# Mutating a nanobody against a putative ribosomal protein L11 methyltransferase

The target is a putative ribosomal protein L11 methyltransferase from Protochlamydia, possibly a single domain of it.

Target sequence: MKEFYRLSFQNKLSLEEAWQELEMAGLELAYGEEEDDKVILYLYLNSSEEICSYSWIDTYEKTTLSPIDWEAQWASHGLDFHDGAVHVSFEAYGKEAKSIMLKPGPGFGDLSHPTTHLVLRLMARFINGQSIVDIGSGSGVLSLAAIAMGASFAYGIDIDPAAIEHAVQNAAFNQMDASCHFCLPGDFQFNSLDAPLIVMNMISSEQQVAWESLPILHALPGLRLVSGIRQEEREAYMNQVKSWGWTLKEEIEQDGWLGFCFTSAS

Starting nanobody, numbered sequentially along the chain: QVQLVESGGGLVQPRGSLRLSCAASGFKLRFAIVSWYRQAPGKEREMVSTIIGSGGTTNYSDSVKGRFTISRDNAKNTVYLHMNSLKPEDTAVYYCNALLPTRNPWGQGTQVTVSS

Backbone model:
């Protein structure tokens, strides 16, 4: 029965070179990582004697797979995670000196997705002091980003009470609680928003459900910034949007995902 | 920095098929343990399938065995989940996960909806 081992070395072979050498030796490799000149590699061995002759291995030990670490997951999404929060800078969108911080939570994967990047790019172009409505607000990232980008107020709408609570906490954490309001669709009251910018980042089937629950916003004149559409869905989605009477103002693409700015004249 | 991007979700008819993709940046998937997980509304996240190591050893949960296939394309740095014979019970957000020695990235998920 093979046992699980961790080995490491520094300033020797690359991960690629070590992986190839051990694989060619017929060893069963599991996973590995290289950062700078440090390599960590895990494999299955009948005994440590199978690797003791490799002079480039600095250490090895018998071990087991670690359980999933949710905080490490958040740190590893390619985000600036430190001091208990993800730090999001808007420098890439021309908003130098603007940033937000988000606490860890179950709905937090959206910052690393191309659709989030697409919506943020559109928001940076079209926000100019107006209110915004963030449909499917989740952790509140787009609402908070909108305030950081110069929106006057952000309304976040979500069907999940836990997401609303998380978004409220994130707004307070950023000292934006006076500029944001998060609520369920049934609690949303649209009184006098003058041409708000509507933002929606969700897949096409969820968009349909959201619009059906918010018919006043669906019909409202003005701009919508929308993502969550695959390139292969474009034709069908554009036909649906045309049936709503919306017109295309802007289209951008990233990694097979599409982002749009539409206008509704009503 | 390491990222995973899922794609290929959508609305599909019962007994239909769908292919999910998980593309990695910042690391090579062949050096990671790559898993698909799913989470249906009101349920805990559950493992669906895993592909491990140099040999590409695969594992499947009992609920998908025989219907789903995980595969890896090292040249494209992408892992796939081929889903066949889909059922309404397969409706969930599907997440890609990679386990590295010091990192455990997750994708944001892709929605799969099987109509009834």
């Amino acid at each position: 029965m093979k046992e699980f081992y961790r080995l490491s070395f520094q300033n020797k072979l690359s991960l690629e070179e070590a992986w190839q050498e051990l694989e060619m030796a017929g060893l069963e490799l599991a996973y590995g990582e290289e950062e700078d000149d440090k390599v960590i590699l895990y494999l299955y061995l009948n005994s440590s004697e199978e690797i003791c002759s490799y002079s480039w291995i600095d250490t090895y030990e018998k071990t087991t797979l670690s359980p999933i670490d949710w905080e490490a997951q958040w740190a590893s999404h390619g985000l600036d995670f430190h001091d208990g929060a993800v730090h999001v800078s808007f420098e890439a969108y021309g908003k130098e000196a603007k940033s937000i911080m988000l606490k860890p939570g179950p709905g937090f994967g959206d910052l690393s997705h191309p659709t989030t990047h697409l919506v943020l790019r559109l928001m940076a172009r079209f926000i100019n002091g107006q209110s915004i409505v963030d449909i499917g607000s989740g952790s509140g990232v787009l609402s908070l980003a909108a305030i950081a980008m110069g929106a006057s107020f952000a309304y976040g709408i979500d069907i999940d009470p836990a997401a609303i609570e998380h978004a409220v906490q994130n707004a307070a954490f950023n000292q934006m609680d006076a500029s944001c309001h998060f609520c369920l669709p049934g609690d949303f009251q649209f009184n006098s928003l003058d041409a708000p910018l509507i933002v929606m980042n969700m897949i096409s089937s969820e968009q349909q459900v959201a619009w059906e629950s918010l018919p006043i916003l669906h019909a409202l004149p003005g701009l919508r910034l929308v993502s969550g559409i695959r390139q292969e869905e474009r034709e069908a989605y554009m036909n649906q949007v045309k049936s709503w009477g919306w017109t295309l103002k802007e289209e951008i693409e990233q990694d097979g995902w599409l982002g749009f700015c539409f206008t509704s004249a009503s | 920095q390491v990222q995973l991007v899922e794609s290929g979700g959508g609305l599909v008819q019962p007994r239909g098929s769908l292919r999910l993709s998980c593309a990695a940046s910042g690391f090579k998937l062949r050096f990671a343990i790559v898993s698909w997980y799913r989470q249906a509304p009101g349920k805990e996240r559950e493992m669906v399938s895993t592909i491990i190591g140099s040999g590409g050893t695969t594992n499947y949960s009992d609920s998908v065995k025989g219907r789903f296939t995980i595969s890896r394309d090292n040249a494209k740095n992408t892992v796939y989940l081929h889903m066949n014979s889909l059922k309404p019970e397969d409706t969930a957000v599907y997440y890609c996960n990679a386990l590295l020695p010091t990192r455990n990235p997750w994708g944001q998920g892709t929605q799969v909806t099987v109509s009834s």

All structures and effects on binding described here are computed predictions, not measurements.

## 1. Leu99→Phe

Problem: The starting nanobody is our first reference, the design to beat. Its Leu99, in CDR3, rests against the target's Tyr31. What does Leu99→Phe do?

Solution: Predicted binding is essentially unchanged, so the reference stays. Phe99 also rests on Tyr31, while the binder shifts and its Arg30 gains a salt bridge to the target's Glu23. The ring seems to offer little that leucine does not.

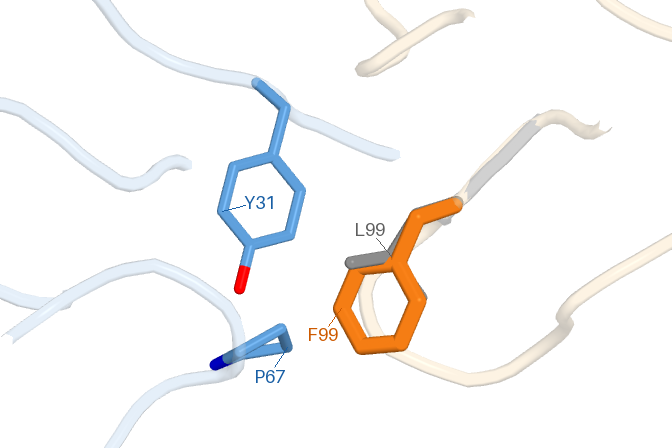
Leu99→Phe near the target's Tyr31 and Pro67, with the old side chain gray, the new one orange and target residues blue. Throughout, dashed lines are the polar contacts of just the one model drawn; a bond that most other predictions lack is treated as absent in the text.

## 2. Leu99→Val and Pro101→Phe

Problem: Also in CDR3, Pro101 lies against the target's Tyr31, Gly32, Glu33, Ile40 and Tyr42. What if Pro101→Phe accompanies Leu99→Val, which shortens the neighbouring contact with Tyr31?

Solution: The pair is predicted to diminish binding sharply and is dropped. No reliable binding arrangement emerges. Phenylalanine may crowd the target's strands, or valine may fall short of Tyr31; this mutant cannot separate the two.

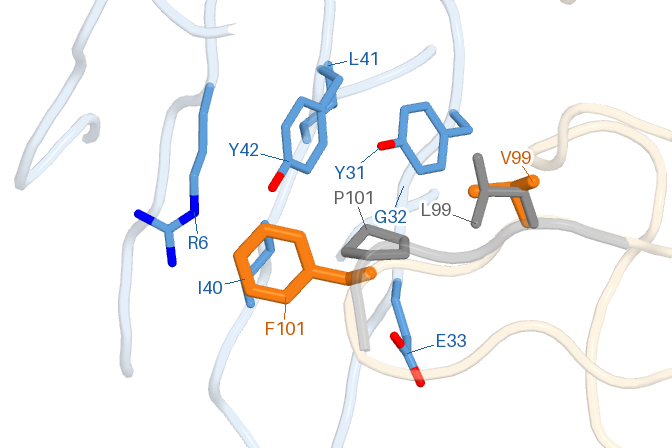
Leu99→Val and Pro101→Phe beside target residues including Tyr31, Glu33, Ile40 and Tyr42.

## 3. Pro101→Ile and Thr102→Ser

Problem: Next to Pro101 and its patch of target strands, the binder's Thr102 hydrogen-bonds to the target's Glu33 through backbone and side chain. How do Pro101→Ile and Thr102→Ser fare together?

Solution: They are predicted to boost binding, and this mutant becomes the reference. Ser102 preserves threonine's bonds. Ile101 covers the same patch as proline and adds a backbone hydrogen bond to Glu33, plausibly because it has the amide hydrogen that proline lacks. The binder also shifts: its Arg30 reaches the target's Glu23, and framework Leu11 and Gln39 meet the target's Glu232 and Gly109. Neither mutation can claim the gain alone.

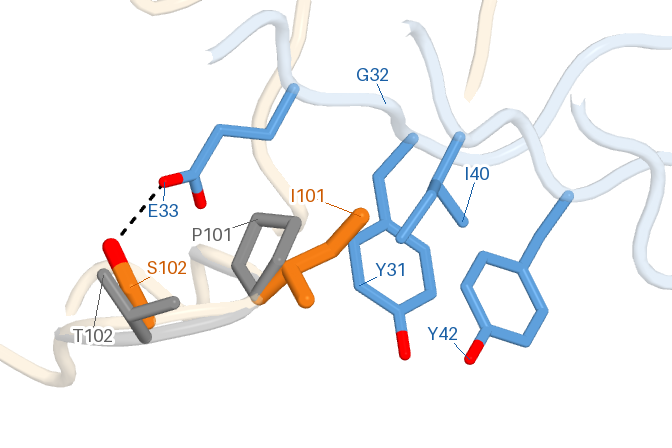
Pro101→Ile and Thr102→Ser with the target's Tyr31, Gly32, Glu33, Ile40 and Tyr42.

## 4. Leu99→Arg

Problem: The binder's Leu99 still offers only nonpolar contact with the target's Tyr31. What happens with Leu99→Arg, which puts a charge there?

Solution: The mutation is predicted to boost binding, and Arg99 joins the reference. It keeps the Tyr31 contact and hydrogen-bonds to the backbone of the target's Ser66. Arginine probably suits the site because its long stem can lie on a ring while its polar tip reaches farther. Elsewhere, the binder's Ile33 and Ile52 gain contact with the target's Ala30 and Glu28, while its Ser54 leaves Trp19 and Glu23.

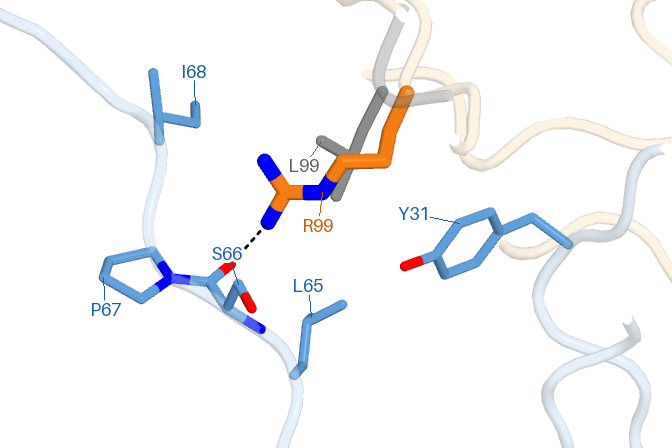
Leu99→Arg beside the target's Tyr31 and the stretch from Leu65 to Ile68.

## 5. Gly55→Met

Problem: Gly55, in CDR2, has no consistent contact with the target. What follows from giving it a side chain with Gly55→Met?

Solution: In this reference, the mutation is predicted to diminish binding greatly, and it is set aside. Met55 touches the target's Glu28, but the binder shifts. Its Ser54 and Arg103 gain contacts, while its Leu11, Ile33 and Pro41 lose theirs with the target's Glu232, Ala30 and Thr115. The cost may lie in that repositioning rather than in methionine itself.

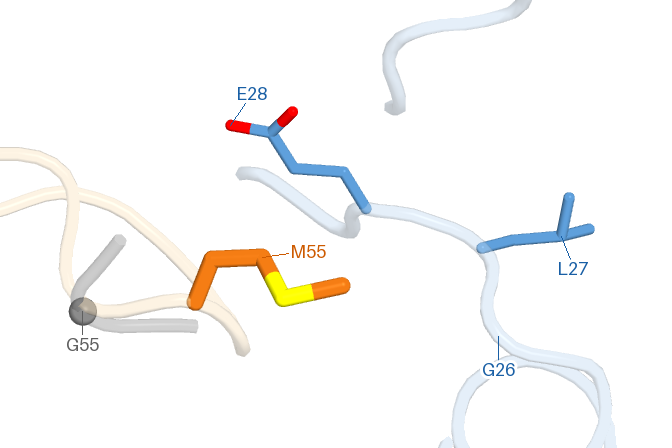
Gly55→Met near the target's Gly26, Leu27 and Glu28.

## 6. Ser54→His

Problem: Ser54, in CDR2, nestles against the target's Leu29 and hydrogen-bonds to its backbone through both main chain and hydroxyl. What is the effect of Ser54→His?

Solution: A steep fall in binding is predicted, and serine stays. The mutant has no dependable modelled position on the target. A small hydroxyl can bond close to a backbone, whereas histidine's ring probably cannot fit the same space.

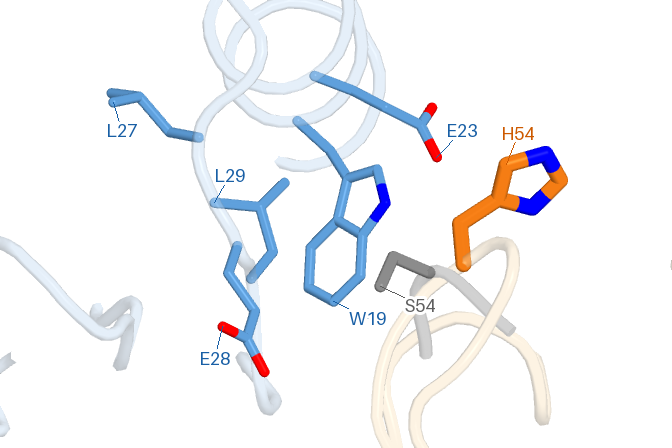
Ser54→His among the target's Trp19, Glu23, Leu27, Glu28 and Leu29.

## 7. Ala32→Gln and Ile101→Ala

Problem: Ala32, in CDR1, only grazes the target's Ala30 and Tyr31, while the binder's Ile101 covers the strand patch and bonds to Glu33. What comes of Ala32→Gln with Ile101→Ala?

Solution: This mutant is predicted to diminish binding and is not kept. Gln32 hydrogen-bonds to the backbone of the target's Gly32. Ala101 retains the Glu33 bond but no longer reaches Tyr31, Gly32, Ile40 or Tyr42. The lost packing may outweigh the new bond, though glutamine could carry a cost of its own.

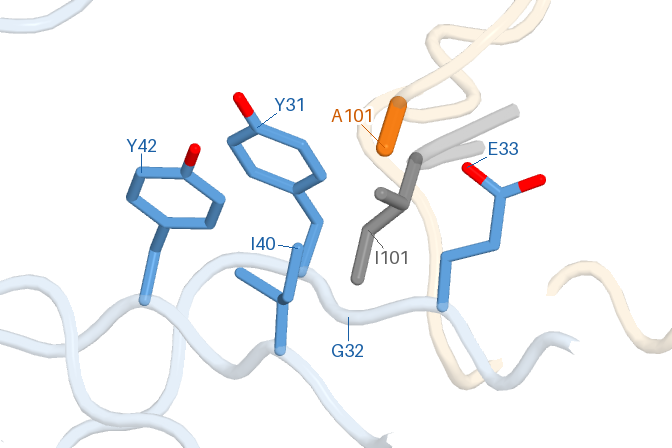
Ile101→Ala with the target's Tyr31, Gly32, Glu33, Ile40 and Tyr42.

## 8. Phe31→Ala

Problem: Phe31, in CDR1, presses against Leu15, Glu16 and Trp19 on a target helix, and its backbone pairs with the target's Gly32. How does the interface respond to Phe31→Ala?

Solution: Removing the ring is predicted to diminish binding severely, so the reference stands. No convincing complex is obtained. Alanine could still make the backbone bond, which suggests that the ring's packing against leucine and tryptophan is what anchors this loop.

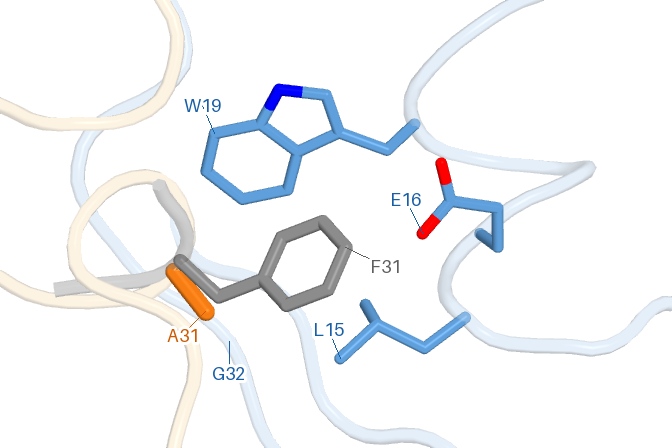
Phe31→Ala facing the target's Leu15, Glu16, Trp19 and Gly32.

## 9. Ile52→Leu and Ile101→Leu

Problem: Ile52, in CDR2, touches the target's Glu28, and the binder's Ile101 spans Tyr31, Gly32, Glu33, Ile40 and Tyr42. Does moving the side-chain branch, through Ile52→Leu and Ile101→Leu, matter?

Solution: Predicted binding stays about level, and the reference keeps both isoleucines. Leu52 adds the target's Ala30 and Tyr44 to its Glu28 contact. Leu101 holds Glu33, Ile40 and Tyr42 but releases Tyr31 and Gly32. Gains and losses may cancel, or both sites may simply tolerate either shape.

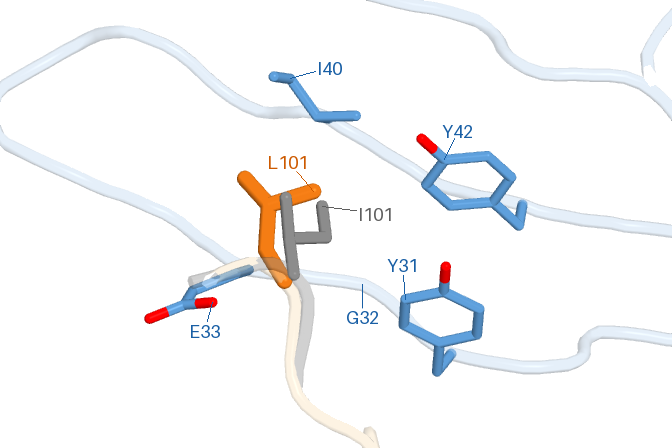
Ile101→Leu beside the target's Tyr31, Gly32, Glu33, Ile40 and Tyr42.

## 10. Arg99→Lys and Leu100→Thr

Problem: The binder's Arg99 lies on the target's Tyr31 and bonds to Ser66, while its Leu100 merely brushes Tyr31 and Glu33. What should we expect from Arg99→Lys and Leu100→Thr?

Solution: Together they are predicted to diminish binding substantially, and neither is kept. Lys99 loses the Ser66 bond and scarcely meets Tyr31; Thr100 is as peripheral as leucine was. The binder shifts, and framework Leu11, Tyr37 and Pro41 lose the target's Glu232, Trp70 and Thr115. Positive charge alone seems insufficient at position 99, although threonine may also disturb the loop.

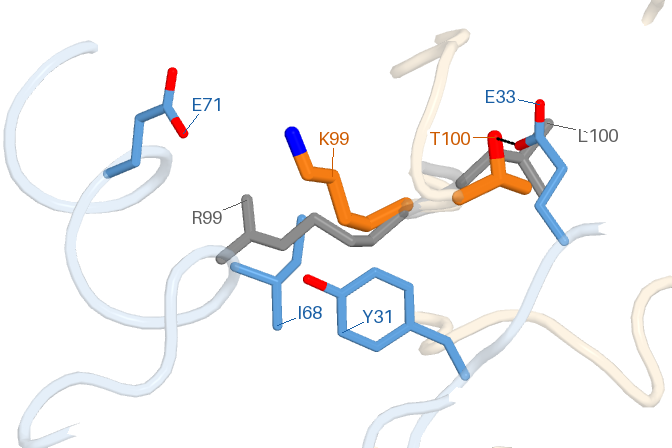
Arg99→Lys and Leu100→Thr near the target's Tyr31, Glu33, Ile68 and Glu71.

## 11. Arg30→Gly

Problem: Arg30, in CDR1, forms salt bridges with Glu16 and Glu23 on the target's helix. Where does Arg30→Gly leave the design?

Solution: Predicted binding drops a long way, and arginine remains. Gly30 makes only glancing contact with the target's Trp19. The binder shifts, with its Ser54 gaining packing and its Ile33, Tyr37 and Glu44 losing some. The acidic helix face probably favors a positive partner, and glycine may also loosen the loop.

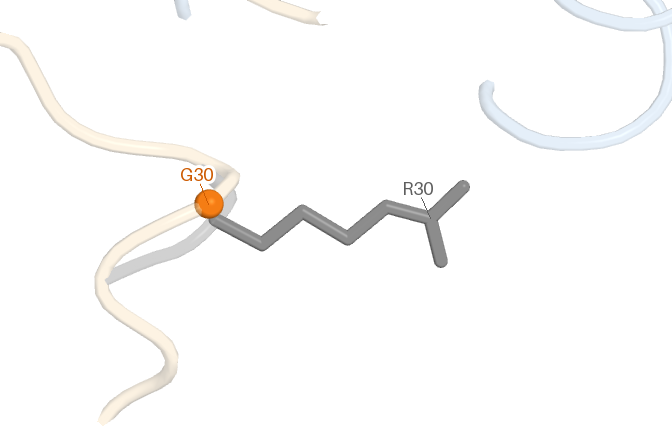
Arg30→Gly, with no target residue close enough to be drawn.

## 12. Ile101→Pro and Asn104→Leu

Problem: In CDR3, Ile101 covers the strand patch and bonds to the target's Glu33, while Asn104 hardly reaches the target's Gln73. What results from Ile101→Pro, restoring the original residue, together with Asn104→Leu?

Solution: The combination is predicted to boost binding and becomes the reference. Leu104 settles against the target's Ile68 and Gln73. Pro101 gives up the backbone bond and Ile40 but keeps the rest of the patch. The binder's Arg103 gains a salt bridge to Glu33 and its Ser54 returns to Trp19 and Glu23, although its Ile33, Tyr37 and Ile52 each lose some contact. Leucine's new packing is a plausible contributor, but it is not tested alone. Evidently the backbone bond at position 101 is dispensable here.

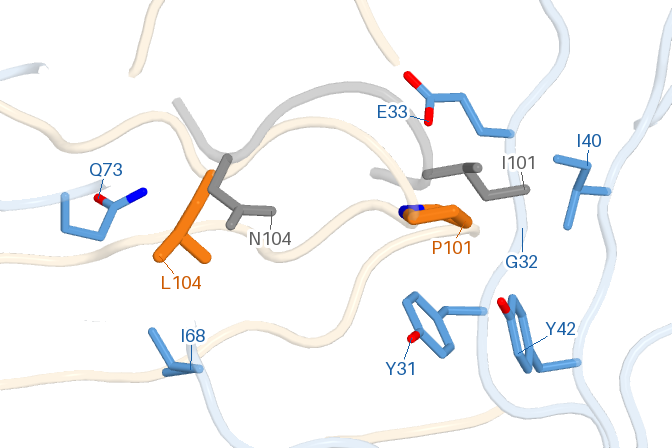
Ile101→Pro and Asn104→Leu with target residues including Tyr31, Glu33, Tyr42, Ile68 and Gln73.

## 13. Ile52→Phe and Ser54→Ile

Problem: In CDR2, Ile52 now touches the target's Ala30, and Ser54 sits against Trp19, Glu23 and Leu29, bonding to the Leu29 backbone. How do the larger side chains of Ile52→Phe and Ser54→Ile fare?

Solution: They are predicted to diminish binding heavily and are discarded. Phe52 finds no lasting partner, and Ile54 retains only Glu23. The bonds to Leu29 vanish, as does the backbone bond between the binder's Gly53 and the target's Ala30. Bulk likely pries CDR2 away, consistent with Ser54→His, though either mutation could contribute.

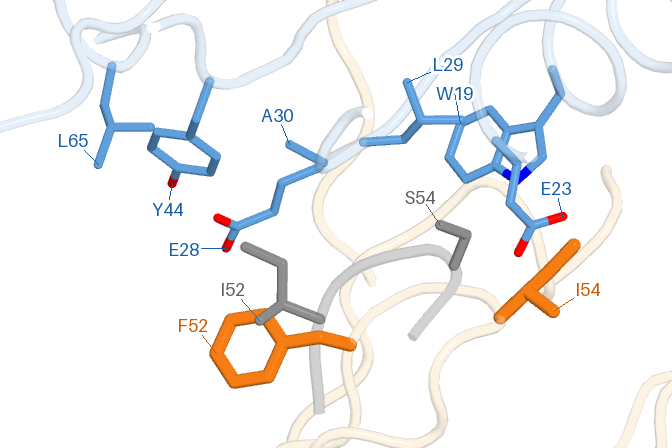
Ile52→Phe and Ser54→Ile near target residues including Trp19, Glu23, Leu29 and Ala30.

## 14. Gly55→Met

Problem: The binder's Gly55 still has no regular partner on the target, but the reference now carries Pro101 and Leu104. What does Gly55→Met do in this setting?

Solution: This time it is predicted to boost binding, and Met55 enters the reference. It again touches the target's Glu28, but now the binder stays put and keeps its other contacts. The local contact matches that in mutant 5, so the opposite outcome probably reflects whether the rest of the interface can accommodate it.

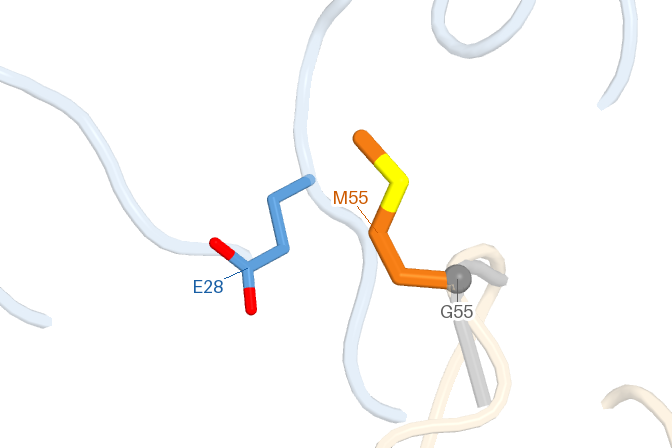
Gly55→Met beside the target's Glu28.

## 15. Phe31→Arg and Arg99→Leu

Problem: The binder's Phe31 rests on the target's Leu15, Glu16 and Trp19 and pairs with Gly32, while its Arg99 engages Tyr31 and Ser66. What happens with Phe31→Arg and Arg99→Leu?

Solution: The mutant is predicted to diminish binding drastically, and the reference is retained. The nanobody binds in a different arrangement, with Arg31 forming a salt bridge to the target's Glu206 and Leu99 meeting Phe108, Ile203 and Trp257. Leu99 is compatible with the original site in earlier designs, so losing Phe31 is the likelier cause, though both may matter.

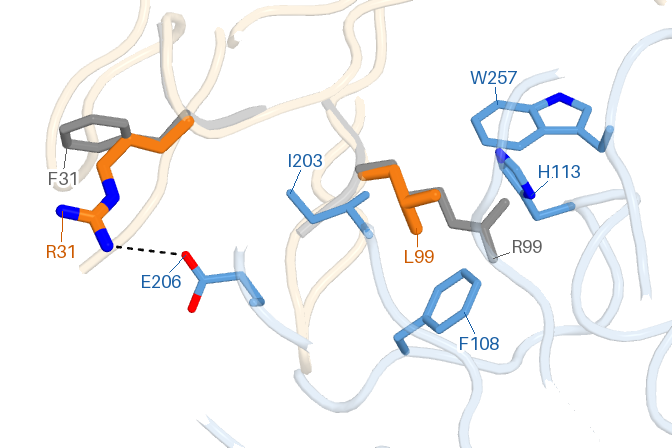
Phe31→Arg and Arg99→Leu with the target's Phe108, His113, Ile203, Glu206 and Trp257.

## What this target wants from a binder

The best design is mutant 14, which differs from the start by Gly55→Met, Leu99→Arg, Thr102→Ser and Asn104→Leu. Its interface is modelled with confidence, and it is predicted to bind far better than the starting nanobody.

Final sequence: QVQLVESGGGLVQPRGSLRLSCAASGFKLRFAIVSWYRQAPGKEREMVSTIIGSMGTTNYSDSVKGRFTISRDNAKNTVYLHMNSLKPEDTAVYYCNARLPSRLPWGQGTQVTVSS

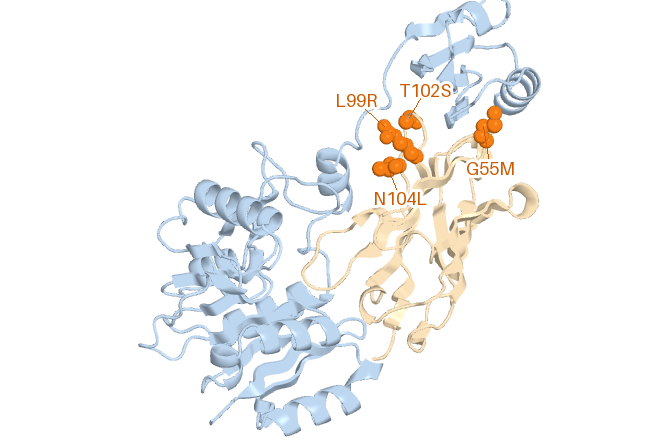
The final complex, with the target pale blue, the binder pale orange and side chains that differ from the start as orange spheres.

In CDR1, the predictions favor an aromatic Phe31 against the target's Leu15 and Trp19, with a positive Arg30 facing Glu16. In CDR2, they favor a small Ser54 bonded to the target's Leu29 backbone and an aliphatic residue at 52. Met55 helps only in a compatible background.

In CDR3, the favored pattern is Arg99 bridging the target's Tyr31 and Ser66, proline or a mid-sized aliphatic residue at 101, a hydroxyl at 102 for Glu33, Arg103 facing Glu33 and Glu35, and a nonpolar Leu104 against Ile68. Several of these preferences rest on paired mutations or modelled contacts alone. The same caution applies to the framework, which is never mutated but extends the modelled interface, notably through Pro41 near the target's Ile203 and Trp257, and Trp106 on Trp70 and Phe108.

The predictions argue against removing the side chains at 30 or 31, enlarging 54, or trading away packing at 99 and 101. They also discourage judging a mutation by its new contact alone, since that contact can come at the expense of others across the interface.